The target was a CBS domain-containing protein from Paenibacillus, and the sequence used may represent a single domain of it. The site combined loop residues (M16, P18–I21, Y23, H25, H26, H38, E40, P49–E52 and I93) with helical residues (A13, L34 and E37) and strand residues (D120 and K123–G126).

Target sequence: MTTTAISTDLKLADLMRPAPIVYDHHTCRQALRLMFEHPESKCLVLCNPVDEPVGLLMSEMFFLKVSGRFGMDTFYKEPAMKLAHKAPLTVDITTAPHTVLAMAMDRHPMQQNDCIIVTDGGKLAGAVYVADLLALQ

The binder was a 113-residue nanobody, numbered sequentially along its chain and not by an antibody scheme.

Starting sequence: DVQLQASGGGSVQAGGSLRLSCVASQNLLRFWWLGWYRQVPGSQRERVALIQFSTIDYAGSVEGRFTISRDNAKNSIYLQMNNLKPEDSAVYYCRALLGKQYWGQGTQVTVSS

The predicted pose of the binder on its target:
Amino acid sequence: MTTTAISTDLKLADLMRPAPIVYDHHTCRQALRLMFEHPESKCLVLCNPVDEPVGLLMSEMFFLKVSGRFGMDTFYKEPAMKLAHKAPLTVDITTAPHTVLAMAMDRHPMQQNDCIIVTDGGKLAGAVYVADLLALQ
Amino acid sequence: DVQLQASGGGSVQAGGSLRLSCVASQNLLRFWWLGWYRQVPGSQRERVALIQFSTIDYAGSVEGRFTISRDNAKNSIYLQMNNLKPEDSAVYYCRALLGKQYWGQGTQVTVSS
Repeated sequence: MTTTAISTDLKLADLMRPAPIVYDHHTCRQALRLMFEHPESKCLVLCNPVDEPVGLLMSEMFFLKVSGRFGMDTFYKEPAMKLAHKAPLTVDITTAPHTVLAMAMDRHPMQQNDCIIVTDGGKLAGAVYVADLLALQ
Repeated sequence: DVQLQASGGGSVQAGGSLRLSCVASQNLLRFWWLGWYRQVPGSQRERVALIQFSTIDYAGSVEGRFTISRDNAKNSIYLQMNNLKPEDSAVYYCRALLGKQYWGQGTQVTVSS
């Protein structure tokens, strides 16, 4: 069995990036505005009032769905939660990066590149991109 | 390293006002998220107000009564709390996020009926 090439000196805190937060009262219009204010982020994370993650929006797919010809009429005033992935991969900040990569690659093929939500004490800390985990190999 | 120092708590009668301050040891423009949270014993810290870039968000229970603001020249964020209610009694914490979360030490707010 081969050893994973991911560096054992790096931690999720070194790899994670800020992710914009969407709350349950935000509409798709408001989530789009937040997305445009954070062009560096691949995702938005939906949180409850105590900042526990409850969903994920991948920015590109969310944009495409809402900004299509009829998407604005259908979704613009709807809650952003309606379009969210409700069971995203979520890991504690102390989880080893190689473990996170293995978990990410065990996901359904349509979700294997989705961002991974990182928590600290159950609360949103950031997001990790699969590409950044793969780059460590 | 980032240090956050919260102050301005105290005791007040219901209907009164308080202004909380939080001073950062670094330029506020570096942070993506700045906010106020509160905690009563036995509960988790919950969001009161959050600034994400240009977007401001309030918890429903405080909307219309509380106002978050920032003064970049003083590296400070504020929470103006008006029409205070006994259920607003809690320890209030400021928070900043820049790749890592930073929390201030709490400041106690007590609202008597």

Binding was never measured, and all structures and outcomes described here were computed. Each candidate was made from the best design so far, called the reference, and compared with it. The first reference was the starting design, which had no reliable pose on the target, so none of its residues could be assigned contacts.

The first candidate, W32L/Q101M, exchanged a CDR1 tryptophan and a polar CDR3 residue of the binder for aliphatic side chains. Predicted affinity decreased. This design also lacked a reliable pose, leaving no contacts to explain the change.

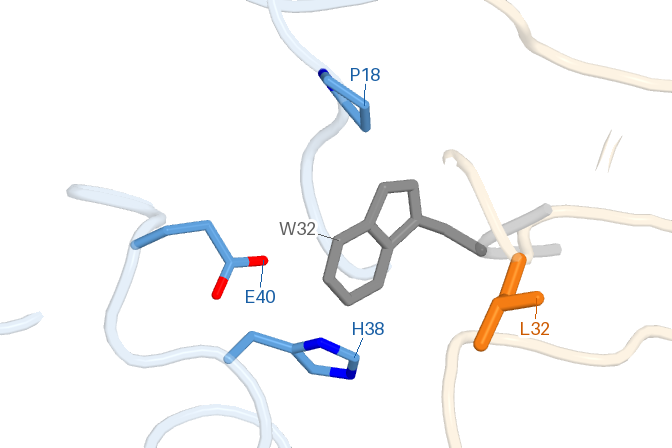
W32L is shown near target P18, H38 and E40, with the old side chain gray, the new one orange and target residues blue. In every panel, a dashed line is a polar contact in that particular model; the text follows the consensus of the predictions, so the two can differ.

D57T/L97K removed a negative charge from CDR2 and put a positive one in place of a CDR3 leucine. The result was a decrease in predicted affinity, and the binding mode remained uncertain.

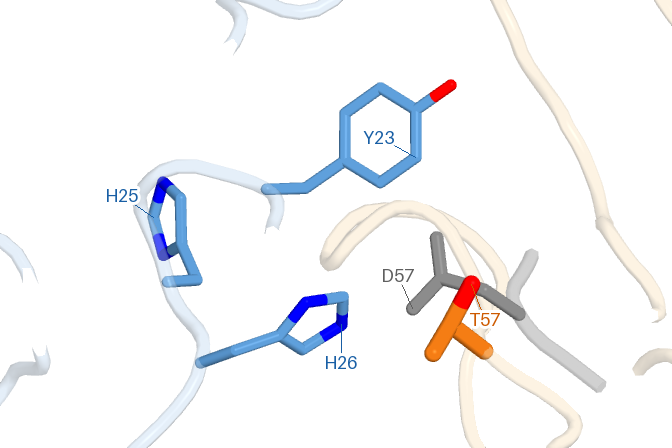
D57T is shown with target Y23, H25 and H26.

In W33Y/Q52F/D57Y, a CDR1 tryptophan became tyrosine and two polar CDR2 residues became aromatic. Predicted affinity fell. The added rings brought no well-defined interface.

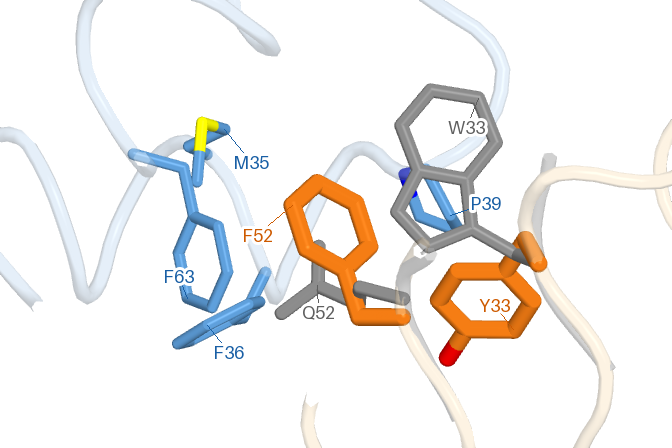
Q52F and W33Y are shown with target M35, F36, P39 and F63, the old binder overlaid on the new pose.

S54L/Y58H altered CDR2 alone, enlarging a serine to leucine and reducing a tyrosine to histidine. Predicted affinity was essentially unchanged. The pose was still unresolved, and the starting design stayed as the reference.

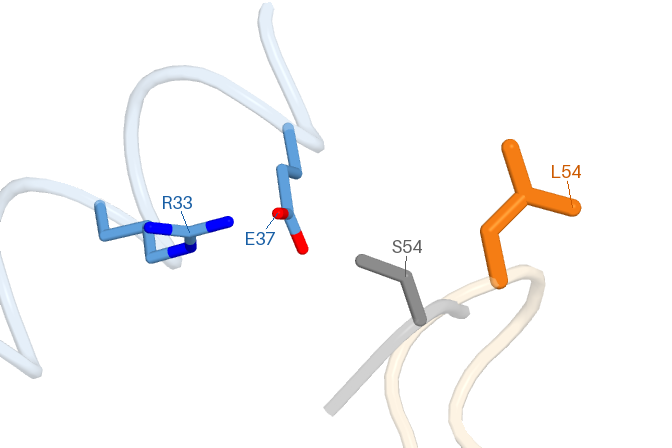
S54L is shown beside target R33 and E37.

L50I/L97P replaced a leucine in CDR2 with its β-branched isomer and a leucine in CDR3 with proline. This lowered predicted affinity. Both new residues restrict the backbone, but without a credible complex that explanation was speculative.

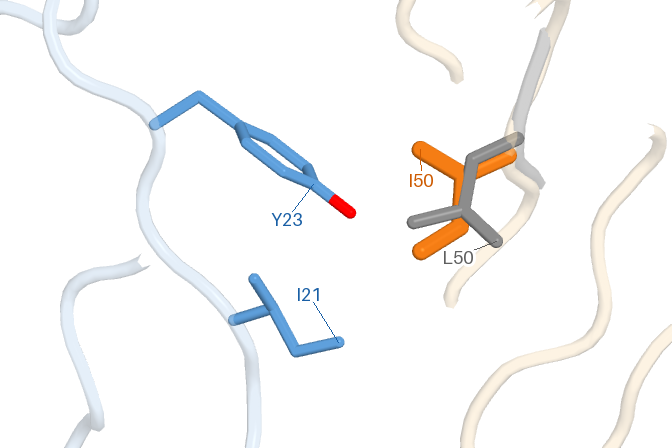
L50I is shown with target I21 and Y23.

W33L/Q52R/F53Y made position 33 in CDR1 aliphatic and added a positive charge and a hydroxyl group to CDR2. A decrease in predicted affinity followed, with no dependable contacts to interpret.

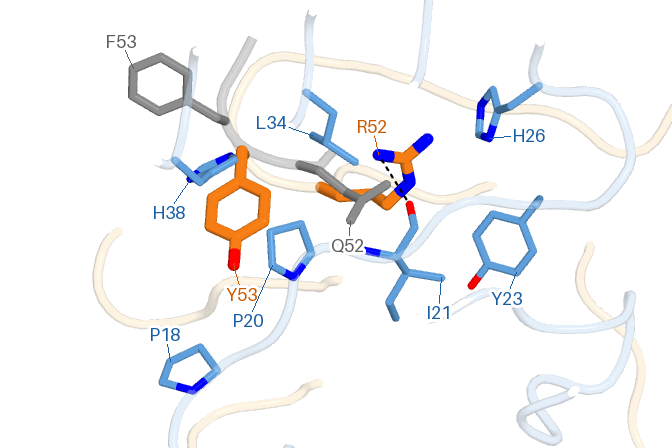
Q52R and F53Y are shown among target P18, P20, I21, Y23, H26, L34 and H38.

Q52H/R95W introduced an imidazole into CDR2 and exchanged a charged CDR3 arginine for a bulky, neutral tryptophan. Predicted affinity declined, and the nanobody still could not be placed with confidence.

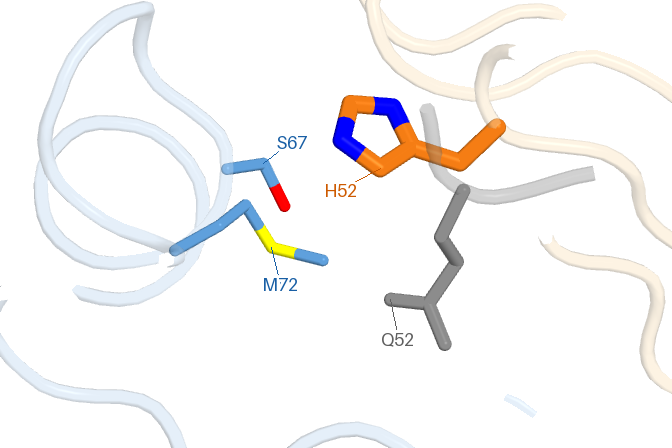
Q52H is shown with target S67 and M72, the old binder superimposed on the new pose.

W32R/D57T shifted the binder toward positive charge by adding an arginine to CDR1 and removing the CDR2 aspartate. The candidate had lower predicted affinity than the reference and no settled orientation.

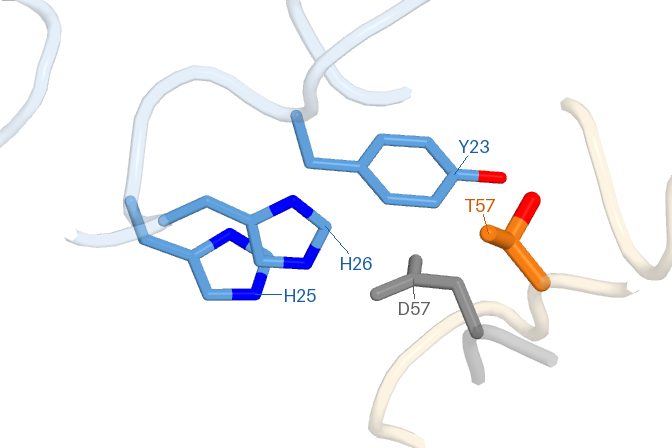
The D57T replacement is drawn next to target Y23, H25 and H26.

Q52Y/D57W placed large aromatic side chains at two polar CDR2 positions. Predicted affinity decreased. As with the earlier aromatic replacements at these positions, no convincing pose emerged.

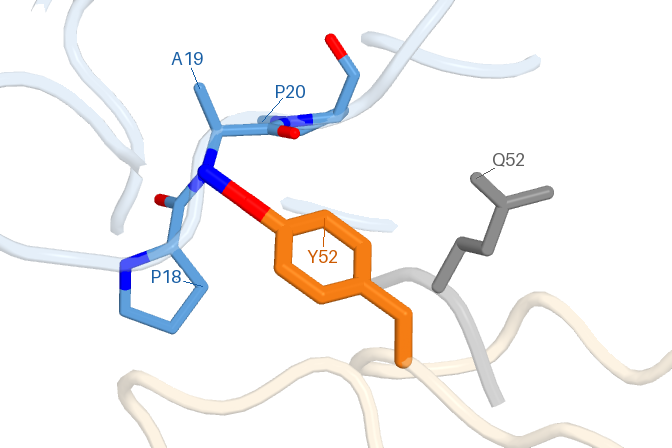
Q52Y is shown with target P18, A19 and P20, the old binder overlaid on the new pose.

W32M/Q52N/D57Q traded a CDR1 ring for a flexible methionine, shortened the CDR2 glutamine and replaced the aspartate with a neutral amide. Together these reduced predicted affinity, and the interface remained undefined.

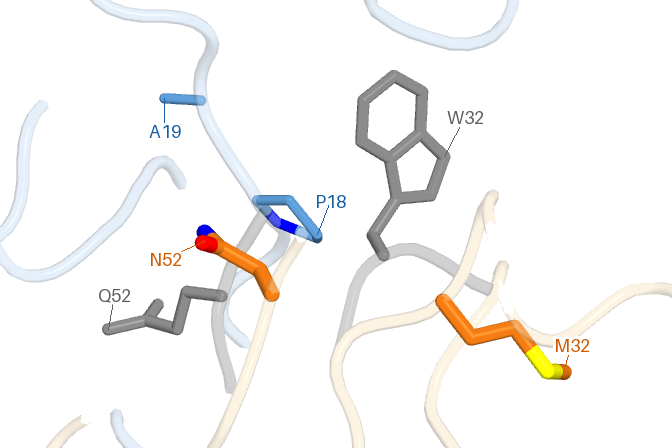
Q52N and W32M are shown with target P18 and A19, the old binder superimposed on the new pose.

F53Y/Y58R added a hydroxyl group to one CDR2 ring and replaced another ring with arginine. Predicted affinity dropped, for reasons that the uncertain structure did not reveal.

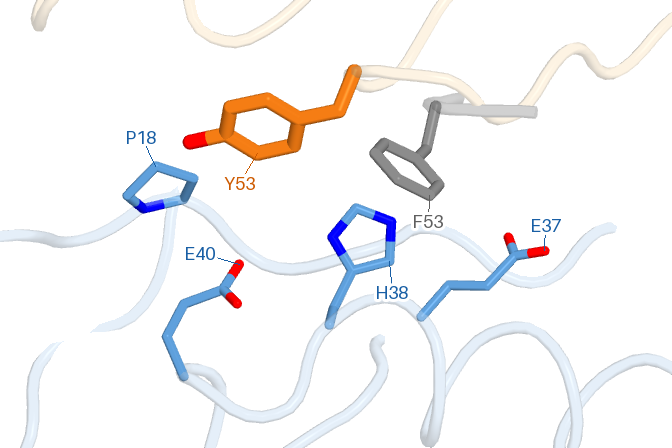
F53Y is shown with target P18, E37, H38 and E40.

W32Y/F53E/L97I touched all three CDRs, with a smaller aromatic residue at 32, an acid at 53 and an isomeric side chain at 97. Predicted affinity decreased, again without a trustworthy pose. Up to this point, no candidate had displaced the starting design.

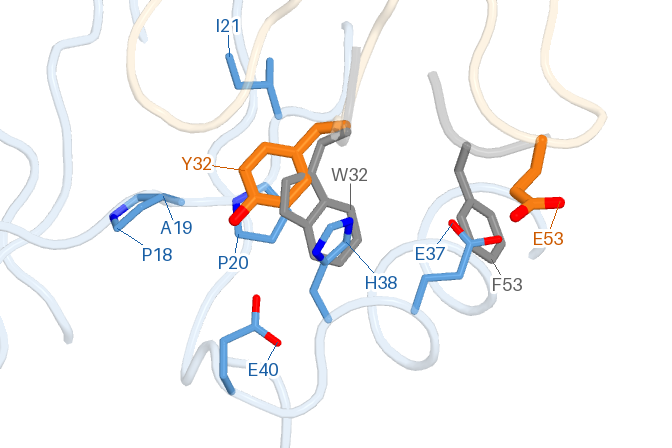
W32Y and F53E are shown with target P18–I21, E37, H38 and E40, the old binder overlaid on the new pose.

W33M/R95K replaced a CDR1 tryptophan with methionine and exchanged one CDR3 cation for another, neither old residue having assignable contacts. Predicted affinity increased greatly, and this candidate became the reference. The nanobody now adopted a defined pose, in which K95 formed a salt bridge with target D51 and M33 only grazed target I21. Lysine may have presented its charge at a better distance than arginine, while methionine may have relieved crowding. Smaller size at 33 had not sufficed in the tyrosine and leucine candidates, although those carried other changes. Neither replacement was tested alone, so the gain belonged to the pair.

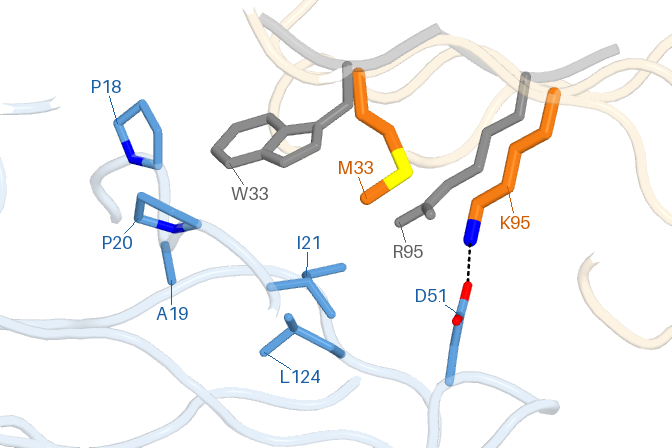
W33M and R95K are shown with target P18–I21, D51 and L124.

L50F/Y58H/G99D changed two CDR2 residues and one in CDR3. In the reference, L50 lay against target Y23, Y58 made marginal contact with target H25, and G99 brushed target M16 and A125. An increase in predicted affinity resulted, and all three replacements were carried forward. F50 still rested on Y23, H58 remained at the edge of H25, and D99 lightly contacted target A13, M16 and I93.

The clearer differences lay elsewhere. Binder W32, Q52 and F53 gained packing against target I21, P20 and P18, respectively, while binder E46 lost its packing against target V50 and binder S54 lost a hydrogen bond to target E37. A small shift that seated the binder more closely on the proline-rich loop probably outweighed those losses, but it could not be traced to one replacement.

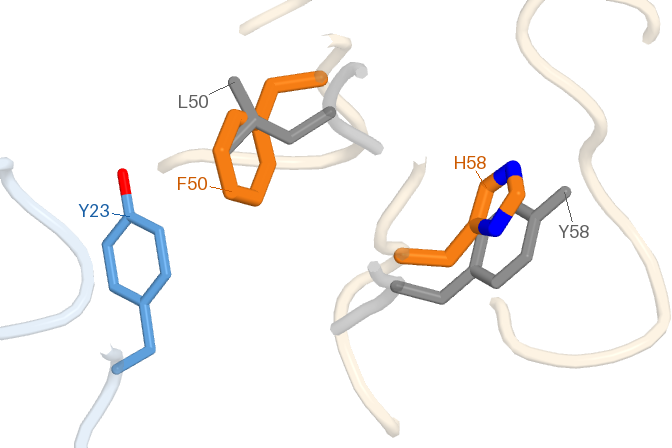
L50F and Y58H are shown with target Y23.

T55F/D57T replaced two polar CDR2 residues, of which T55 had hydrogen-bonded to target E37 and D57 to target H26. Predicted affinity decreased sharply, and the reference was retained. The candidate no longer had a reliable pose. Phenylalanine cannot supply the hydroxyl that engaged the glutamate, and threonine lacks the charge and reach of aspartate, so the loss of one or both polar anchors was the likely cause.

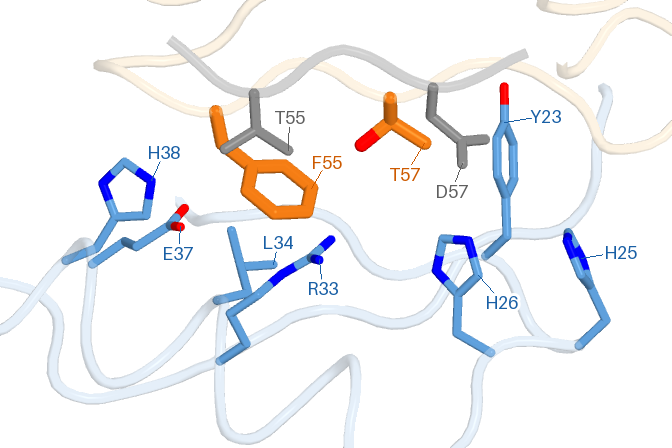
T55F and D57T are shown with target Y23, H25, H26, R33, L34, E37 and H38.

F50L/L98F restored the original CDR2 leucine and placed a ring in CDR3. Beforehand, F50 had packed against target Y23, and L98 had only skimmed target M16 and A125. Predicted affinity rose, making this candidate the reference. L50 kept the packing on Y23, suggesting that this contact did not require an aromatic partner. F98 made only slight contact with M16, but binder Q101 now packed against target D120. The benefit may therefore have come from a repositioned CDR3, although the two replacements were not separated.

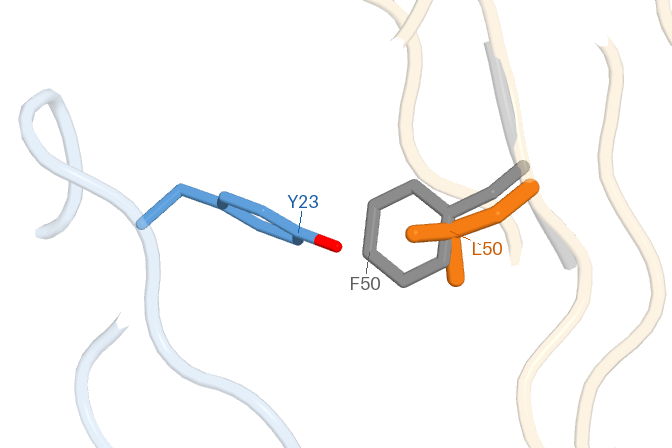
F50L is shown against target Y23.

T55I/D57V/L97I introduced β-branched hydrocarbons at two CDR2 positions and one CDR3 position. T55 had packed against target L34 and hydrogen-bonded to target E37, D57 had hydrogen-bonded to target H25 and H26, and L97 had rested on target A125. There was a large decrease in predicted affinity, and the candidate was discarded. Its pose was undefined. Isoleucine and valine roughly preserve the shapes of the CDR2 residues but offer no side-chain hydrogen bonds. Together with T55F/D57T, this suggested that polar chemistry mattered here, although L97I may also have contributed.

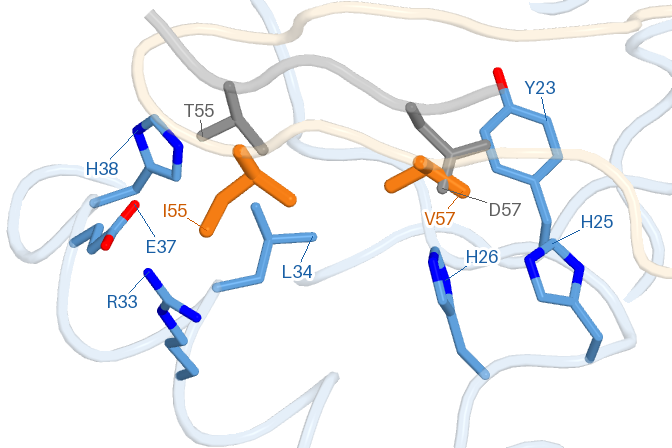
T55I and D57V are shown with target Y23, H25, H26, R33, L34, E37 and H38.

The best design overall was the F50L/L98F candidate, which differed from the start by W33M/Y58H/R95K/L98F/G99D. It had a confidently modelled interface and far higher predicted affinity than the starting design.

Final sequence: DVQLQASGGGSVQAGGSLRLSCVASQNLLRFWMLGWYRQVPGSQRERVALIQFSTIDHAGSVEGRFTISRDNAKNSIYLQMNNLKPEDSAVYYCKALFDKQYWGQGTQVTVSS

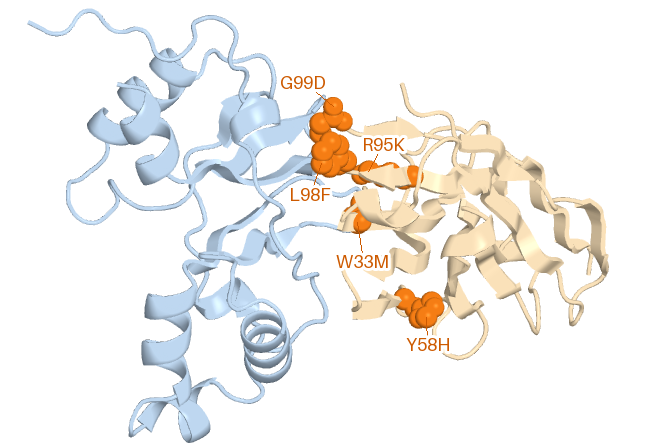
The whole final complex is shown with the target pale blue, the binder pale orange and the side chains that differ from the start as orange spheres.

Taken together, the predictions favored a binder that covered the target's P18–I21 loop and secured the surrounding polar groups. Aromatic W32 and F53 of the binder supplied the cover, with F53 also reaching target H38, while binder Q52 packed on the loop and hydrogen-bonded to the backbone of target I21. Lysine at 95, introduced together with methionine at 33, paired with target D51, which also accepted a hydrogen bond from framework Y37. In CDR2, the favored residues were a small hydroxyl-bearing side chain at 55 for target E37 and L34, and a carboxylate at 57 for target H25 and H26.

Target Y23 accommodated either leucine or phenylalanine at binder position 50, and target A125 was met by leucine at 97. Binder Q101 engaged target D120 and K123. The framework contributed as well, with Q44 contacting target V50 and K123, and R47 lying on target Y23 and forming a backbone hydrogen bond with target P49. Positions 33, 58, 98 and 99 made only light contacts, so their requirements were less clear. The predictions argued most strongly against replacing T55 and D57 together with residues that give up their hydrogen bonds. Early replacements at 32, 52 and 53 were also unfavorable, but they came in combinations and without a reliable pose, making them weaker evidence of what to avoid.